User: What surface does this 89-residue minibinder cover on its target, a dinitrogenase iron-molybdenum cofactor biosynthesis domain-containing protein from Campylobacterota?

Target: MLKKRRGKMKIAVPVKTNRENPAVAPLFGKAKWFAFVEDGKITIEENKASGGVRVVDWLLESGVDVLIIQHMGDSPYQILKEYDDVTIFYAGKERITLDEVLKKYEAEELTIVDDTNEHEIIRSH

Starting binder: HYTPEEREIMFDYLRRELKRATTLEEVAEILEIAMSGEVDPADFERYRQIAREALEKKGISPSEYRIIVEPDPKNPGEVIARLIPLNNQ

This is the structural model for those sequences.
């Protein structure tokens, strides 16, 4: 499996709209749009997957290294955790725009989602 | 198709954002964003009701404004929300 170098990370962010600088979407699997950030370029693509597990498949096939979310279901989280190819960052519960959350990511101000905080972020189904 | 838990997350998101709003324009922007994208259309009136409740807690009666939510012609499936102050002289 080919892993990207640190300086070439591909970031995915669920977003509420396909407008410029959209807000981060609260629900990972239900988000209608995903923003992808690679080499300083932002593209917004429609989420055509049916549910969070299929979104994970899509993100893995797309070569995503970093995922920034607010809330996520347990099943997609467990799949991402099992593969260990994607680092998941928490965007908080408050409304935040794509530009704002990316600035916090670059400043290393976002908390990584892991076993210490998953119960507050990951929804049980 | 939304679960009760997903609906609760979305309603709480809206309530938290509305709590910080200080103007009708801010409420409209918050409502517009909340009602665009991954929203169950069956919940549209509930989103408006939550906004009315938040404004009432701030001392603003429903008689002081009108909520208008319309499809966004530029972005199919999205909405534009406006809260228009009612100015009866």
């Amino acid at each position: 499996m080919l892993k990207k170098r640190r300086g070439k990370m591909k970031i995915a962010v669920p977003v509420k709209t396909n407008r410029e600088n959209p807000a981060v979407a609260p629900l990972f699997g239900k988000a209608k749009w995903f923003a992808f950030v690679e080499d300083g370029k932002i593209t917004i693509e429609e989420n055509k997957a049916s549910g969070g597990v299929r979104v994970v498949d899509w993100l893995l096939e797309s070569g995503v290294d970093v995922l920034i979310i607010q809330h996520m279901g347990d099943s997609p989280y467990q799949i991402l955790k099992e593969y260990d190819d994607v680092t998941i960052f928490y965007a908080g519960k408050e409304r935040i725009t794509l530009d704002e959350v990316l600035k916090k990511y670059e400043a290393e101000e976002l908390t990584i989602v892991d076993d210490t905080n998953e119960h507050e972020i990951i929804r049980s189904h | 198709h939304y679960t009760p838990e997903e609906r609760e997350i979305m309603f709480d998101y809206l309530r938290r954002e509305l709590k910080r709003a200080t103007t009708l324009e801010e409420v409209a922007e918050i409502l517009e964003i909340a009602m665009s994208g991954e929203v169950d259309p069956a919940d549209f009136e509930r989103y408006r009701q939550i906004a009315r409740e938040a404004l009432e807690k701030k001392g603003i009666s429903p008689s002081e404004y009108r909520i208008i939510v319309e499809p966004d012609p530029k972005n199919p499936g999205e909405v534009i929300a406006r809260l228009i102050p009612l100015n009866n002289q």

Advisor: It covers mostly loops, where the target's nonpolar Pro26 and Leu27 lie among charged residues, including Lys16, Arg19, Lys30, Glu94 and Arg95. None of these binders has been made or tested; all structures and binding effects are predictions. Each step alters the parent sequence, meaning the best binder so far.

User: Binder Glu17, in helix 1, touches target Arg95 near the like-charged Glu94, while binder loop residue Glu78 touches target Thr17. How does p.Glu17Lys with p.Glu78Ala rank against the parent sequence?

Advisor: Far below it in predicted binding. No reliable pose emerges. Lysine may be repelled by target Arg95, but the two effects cannot be separated.

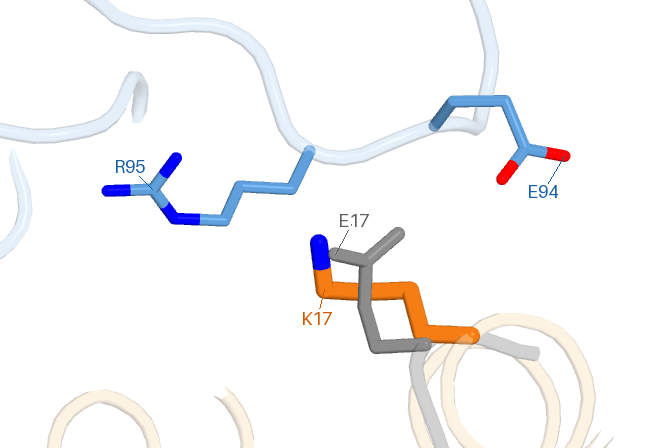
Here p.Glu17Lys is overlaid on the parent pose, with the old side chain gray, the new one orange, and target Glu94 and Arg95 blue. Throughout, dashed lines are the polar contacts of just the one model drawn; the discussion ignores those that don't recur across predictions.

User: Binder Glu6, in helix 1, forms salt bridges with target Lys30 and Arg123, and binder loop residue Glu38 with target Lys16. Are p.Glu6Trp and p.Glu38Asp likely to reinforce the interaction?

Advisor: No, they are predicted to undermine it severely. The binder's placement becomes uncertain, possibly because bulky, neutral tryptophan cannot replace Glu6's charge pairs.

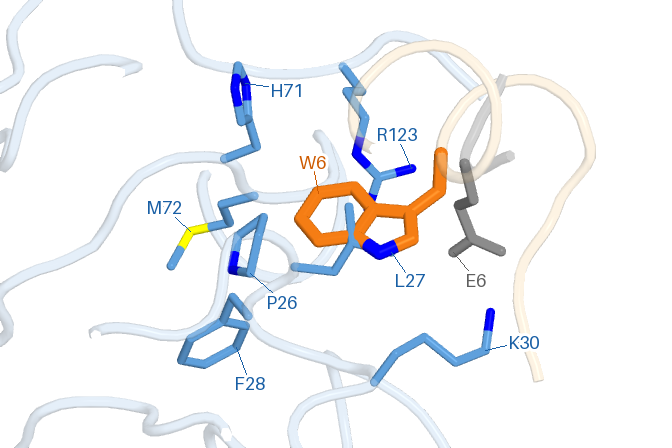
Overlaid on the parent pose, p.Glu6Trp appears with target Leu27, Lys30 and Arg123.

User: In the binder's loops, Glu38 pairs with target Lys16, and Asp72 with target Arg19. Does p.Glu38Arg with p.Asp72Glu strengthen predicted binding?

Advisor: No, modelled binding gets weaker, with no dependable pose. Arginine facing target Lys16 is a plausible cause, though the longer acid could contribute.

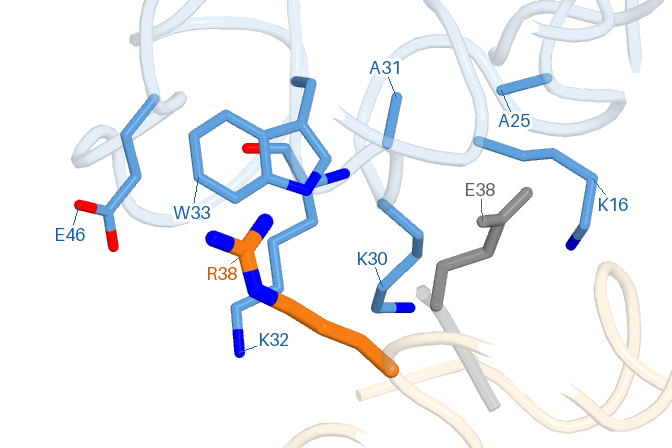
Target Lys16, Lys30 and Lys32 accompany p.Glu38Arg, overlaid on the parent pose.

User: Binder Tyr13, in helix 1, rests against target Pro26 and Arg95. Is p.Tyr13Trp expected to make a weaker binder?

Advisor: No, a stronger one by prediction, and it becomes the parent sequence. Tryptophan keeps both contacts, reaches target Lys16 and hydrogen-bonds to target Gln70. Its larger ring probably fills the space between these loops better.

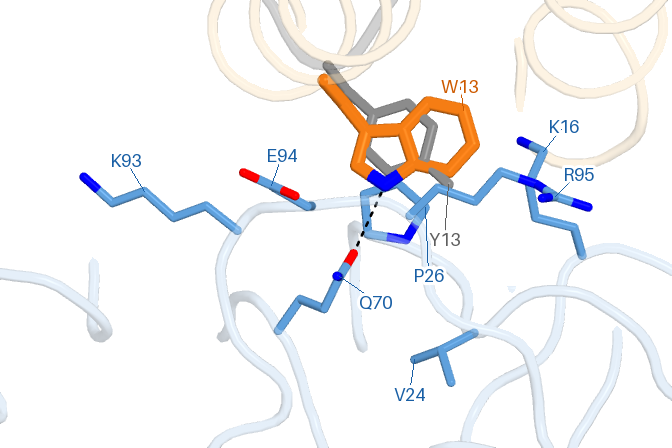
The p.Tyr13Trp replacement is shown with target Lys16, Pro26, Gln70 and Arg95.

User: Binder Glu38 touches target Lys30 besides pairing with target Lys16. Is p.Glu38Asp alone beneficial, detrimental or neutral?

Advisor: Neutral in the predictions, so the parent sequence stands. Aspartate lies against target Ala31 and keeps the salt bridge, suggesting that a shorter acid suffices.

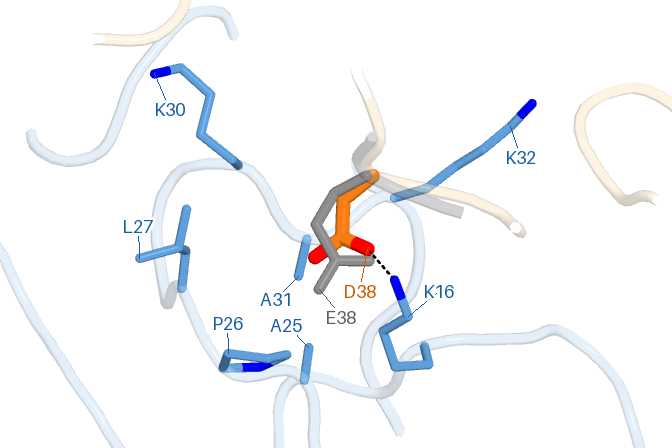
Target Lys16, Lys30 and Ala31 are drawn around p.Glu38Asp.

User: I can only budget for variants predicted to bind better. Binder Ile9, in helix 1, contacts target Leu27, His71 and Arg123, and binder Glu38 has its salt bridge. Does p.Ile9Leu with p.Glu38Trp qualify?

Advisor: It doesn't; expected binding falls sharply. There is no trustworthy pose. Losing the acid beside target Lys16 may matter, as may leucine's different branching.

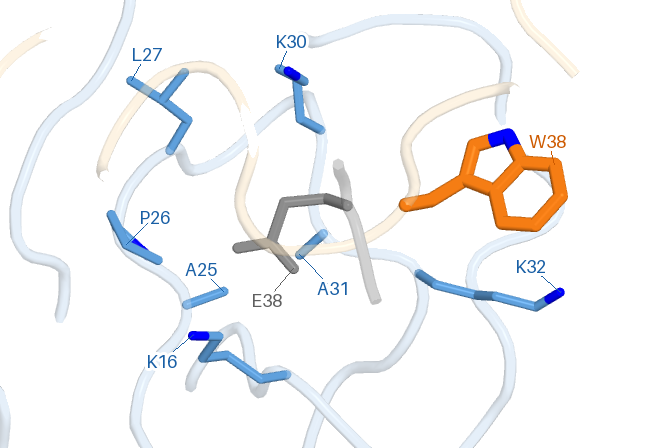
The view shows p.Glu38Trp with target Lys16 and Lys30.

User: Binder Glu5, in helix 1, lies against target Arg123. Where does p.Glu5Lys rank?

Advisor: Far below the parent sequence, as computed. With no settled pose, repulsion between lysine and that arginine is only an inference.

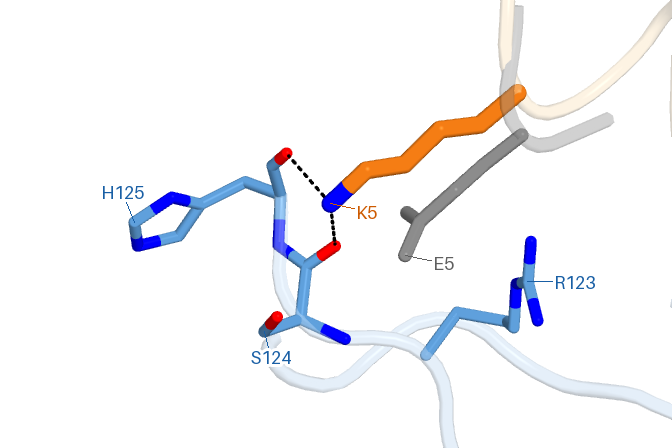
Target Arg123, Ser124 and His125 appear with p.Glu5Lys.

User: Binder loop residue Tyr2 covers target Leu27 and Lys30, and binder Ile9 shares that leucine. Should p.Tyr2Leu with p.Ile9Thr reinforce the interaction?

Advisor: No, it is predicted to be greatly undermined. The binder sits differently, its Leu2 making no lasting contact and its Thr9 grazing target Lys30. Smaller side chains probably cover target Leu27 less well.

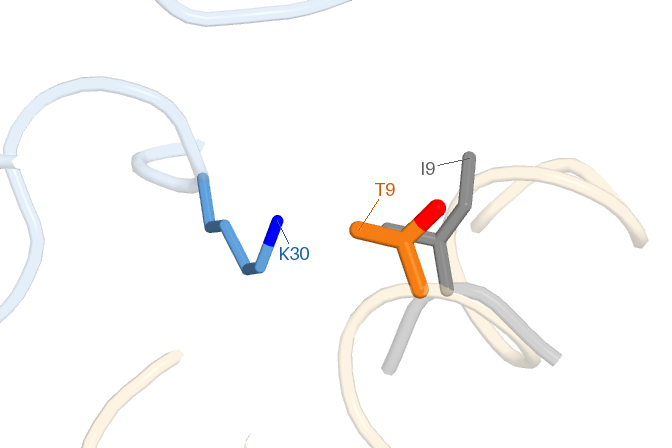
With the parent binder overlaid on the new pose, p.Ile9Thr appears beside target Lys30.

User: Does p.Tyr2Val, at that same loop position, strengthen modelled binding alongside p.Ala34Tyr? Binder Ala34, in helix 2, only brushes target Lys16.

Advisor: No, computed binding gets much weaker, and the pose is unresolved. The lost aromatic packing or crowding by the new tyrosine could be responsible.

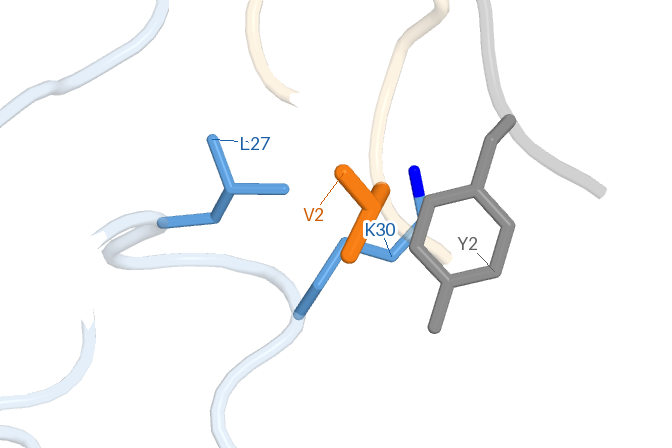
Overlaid on the parent pose, p.Tyr2Val is drawn with target Leu27 and Lys30.

User: Binder Glu38 pairs with target Lys16, which the neighbouring binder loop residue Val39 hardly reaches. Are p.Glu38Asp and p.Val39Ala expected to make a weaker binder?

Advisor: No, a far stronger one is predicted, and both join the parent sequence. Binder Asp38 keeps the salt bridge and fits against target Lys16, Lys30 and Ala31. Binder Glu17 gains a salt bridge to target Arg95, although binder Trp13 loses its hydrogen bond.

Since aspartate alone is neutral, alanine appears to make the difference, at least in this pairing. Its faint contact with target Lys16 does not explain why; perhaps it lets the loop settle.

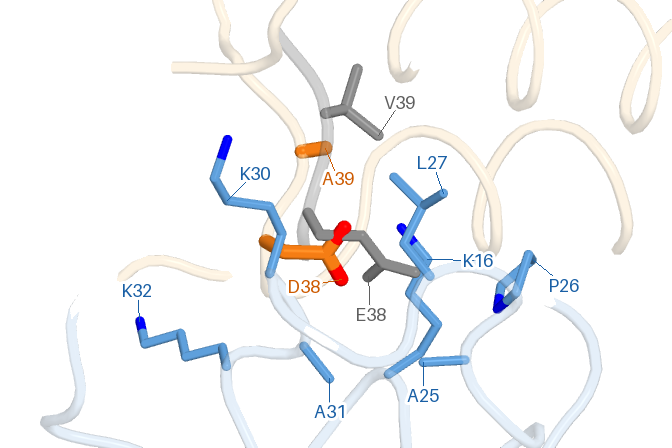
Both p.Glu38Asp and p.Val39Ala are shown with target Lys16, Lys30 and Ala31.

User: Binder loop residue His1 hydrogen-bonds through its backbone to target Lys30, and binder Glu26, in helix 2, pairs with target Arg95. Which label fits p.His1Asp with p.Glu26Arg: beneficial, detrimental or neutral?

Advisor: Strongly detrimental, by prediction. The backbone bond survives, but binder Arg26 puts a like charge beside target Arg95, which also loses its bridge to binder Glu17. That reversal is the likelier cause, though it is not isolated.

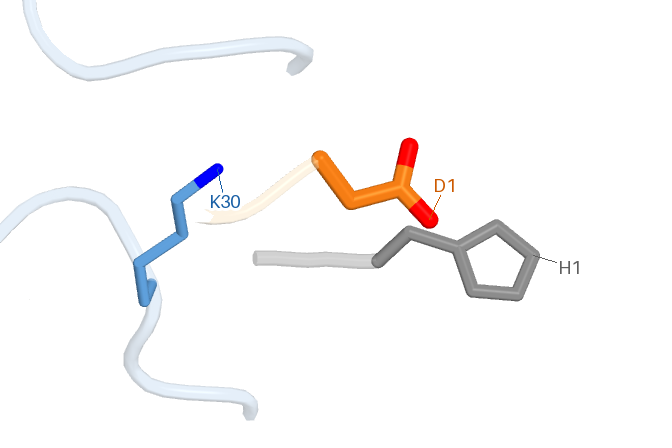
Target Lys30 is drawn beside p.His1Asp.

User: Binder Glu17 holds target Arg95 by a salt bridge and a hydrogen bond to its backbone, while binder Asp72 pairs with target Arg19. Does p.Glu17Arg with p.Asp72His qualify for my budget?

Advisor: It doesn't; modelled binding drops steeply. The pose shifts, and neither new residue keeps a stable contact, probably because both target arginines lose an acidic partner.

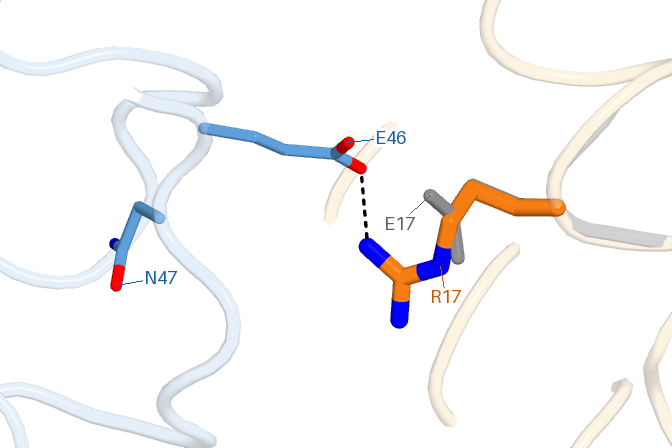
With the parent binder overlaid on the new pose, p.Glu17Arg appears with target Glu46 and Asn47.

User: Binder Glu17 also rests against target Glu94. How does p.Glu17Val alone rank?

Advisor: Far below the parent sequence in predicted binding. Valine still touches target Arg95 but makes neither polar bond, and binder Glu26 loses its bridge too. Packing alone seems insufficient here.

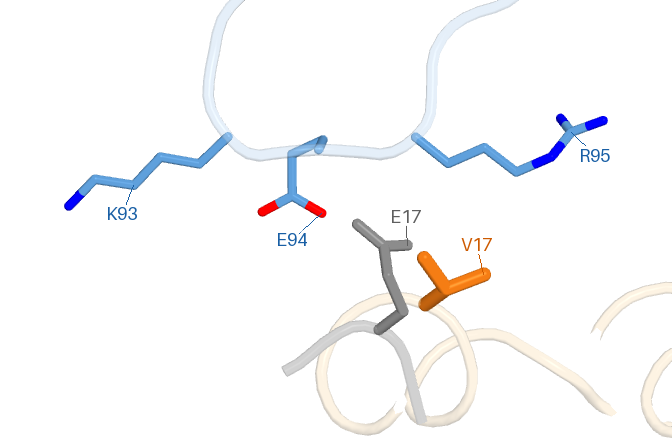
Target Lys93, Glu94 and Arg95 surround p.Glu17Val.

User: Binder Arg20, in helix 1, pairs with target Glu94 but sits near the positive target Arg95. Is p.Arg20Lys likely to reinforce the interaction?

Advisor: No, the prediction leaves it about as is, so arginine stays. Lysine preserves the salt bridge, suggesting that either positive side chain serves.

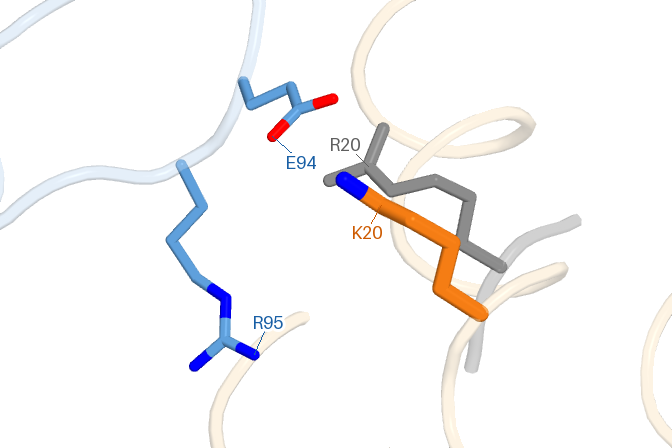
The p.Arg20Lys replacement appears with target Glu94 and Arg95.

User: Binder Met10, in helix 1, covers target Pro26 and Leu27, and binder Tyr2 covers target Leu27 and Lys30. Does p.Tyr2Asp with p.Met10Tyr strengthen predicted binding?

Advisor: No, expected binding is much weaker. Binder Tyr10 keeps methionine's partners, and binder Asp2 forms a salt bridge with target Lys30. That new pair may not repay the lost aromatic packing, and binder His1's hydrogen bond and Glu17's salt bridge also disappear.

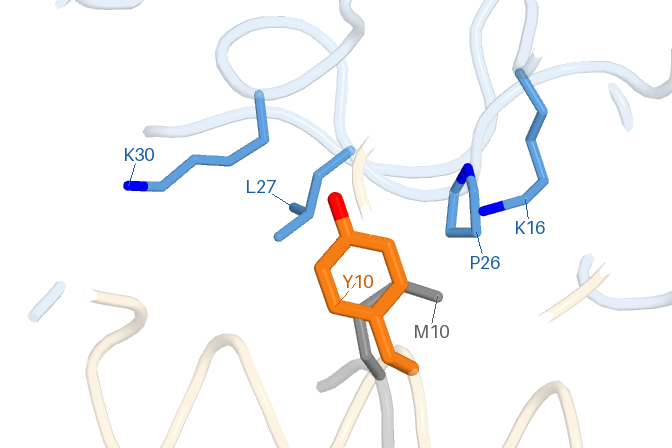
Target Pro26, Leu27 and Lys30 are shown with p.Met10Tyr.

User: Binder Glu78 now only skims target Lys16, Thr17, Arg19, Lys32 and Trp33. Is p.Glu78Arg expected to make a weaker binder?

Advisor: Yes, far weaker, as modelled. Arginine touches target Thr17 and hydrogen-bonds to target Asn18, but binder Glu6 loses its bridge to target Lys30. The new contacts do not explain the drop; positive charge may suit this basic neighbourhood poorly.

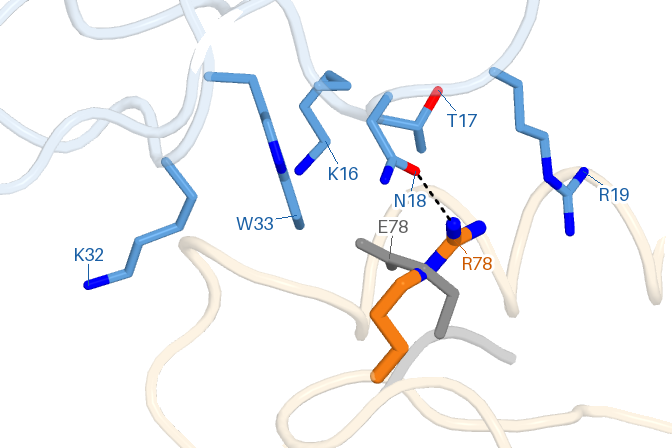
The view shows p.Glu78Arg with target Thr17, Asn18, Arg19 and Lys32.

User: Which design is best overall?

Advisor: The one carrying p.Tyr13Trp, p.Glu38Asp and p.Val39Ala, which has a confidently modelled interface and far better predicted binding than the start.

Its sequence: HYTPEEREIMFDWLRRELKRATTLEEVAEILEIAMSGDADPADFERYRQIAREALEKKGISPSEYRIIVEPDPKNPGEVIARLIPLNNQ

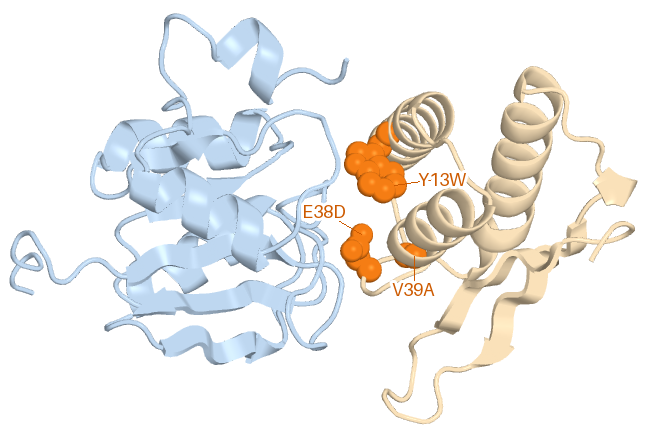
The whole complex shows the target in pale blue and the binder in pale orange, with p.Tyr13Trp, p.Glu38Asp and p.Val39Ala as orange spheres.

User: What does this target want from a binder?

Advisor: The predictions favor a nonpolar centre edged with acids. Binder Tyr2, Ile9, Met10 and Trp13 cover target Pro26 and Leu27, with tryptophan preferred to tyrosine at position 13. Around them, binder Glu6 meets target Lys30, binder Glu17 and Glu26 meet target Arg95, and binder Glu32 and Asp72 meet target Arg19. Binder Asp38 pairs with target Lys16 and does best beside a small Ala39. Binder position 20 faces target Glu94 and accepts arginine or lysine.

The predictions disfavor turning the binder's interface acids positive, even at peripheral positions 5 and 78, and trading its Glu17 for nonpolar packing. Shrinking binder Tyr2 also looks risky, although every step that does so includes a second replacement.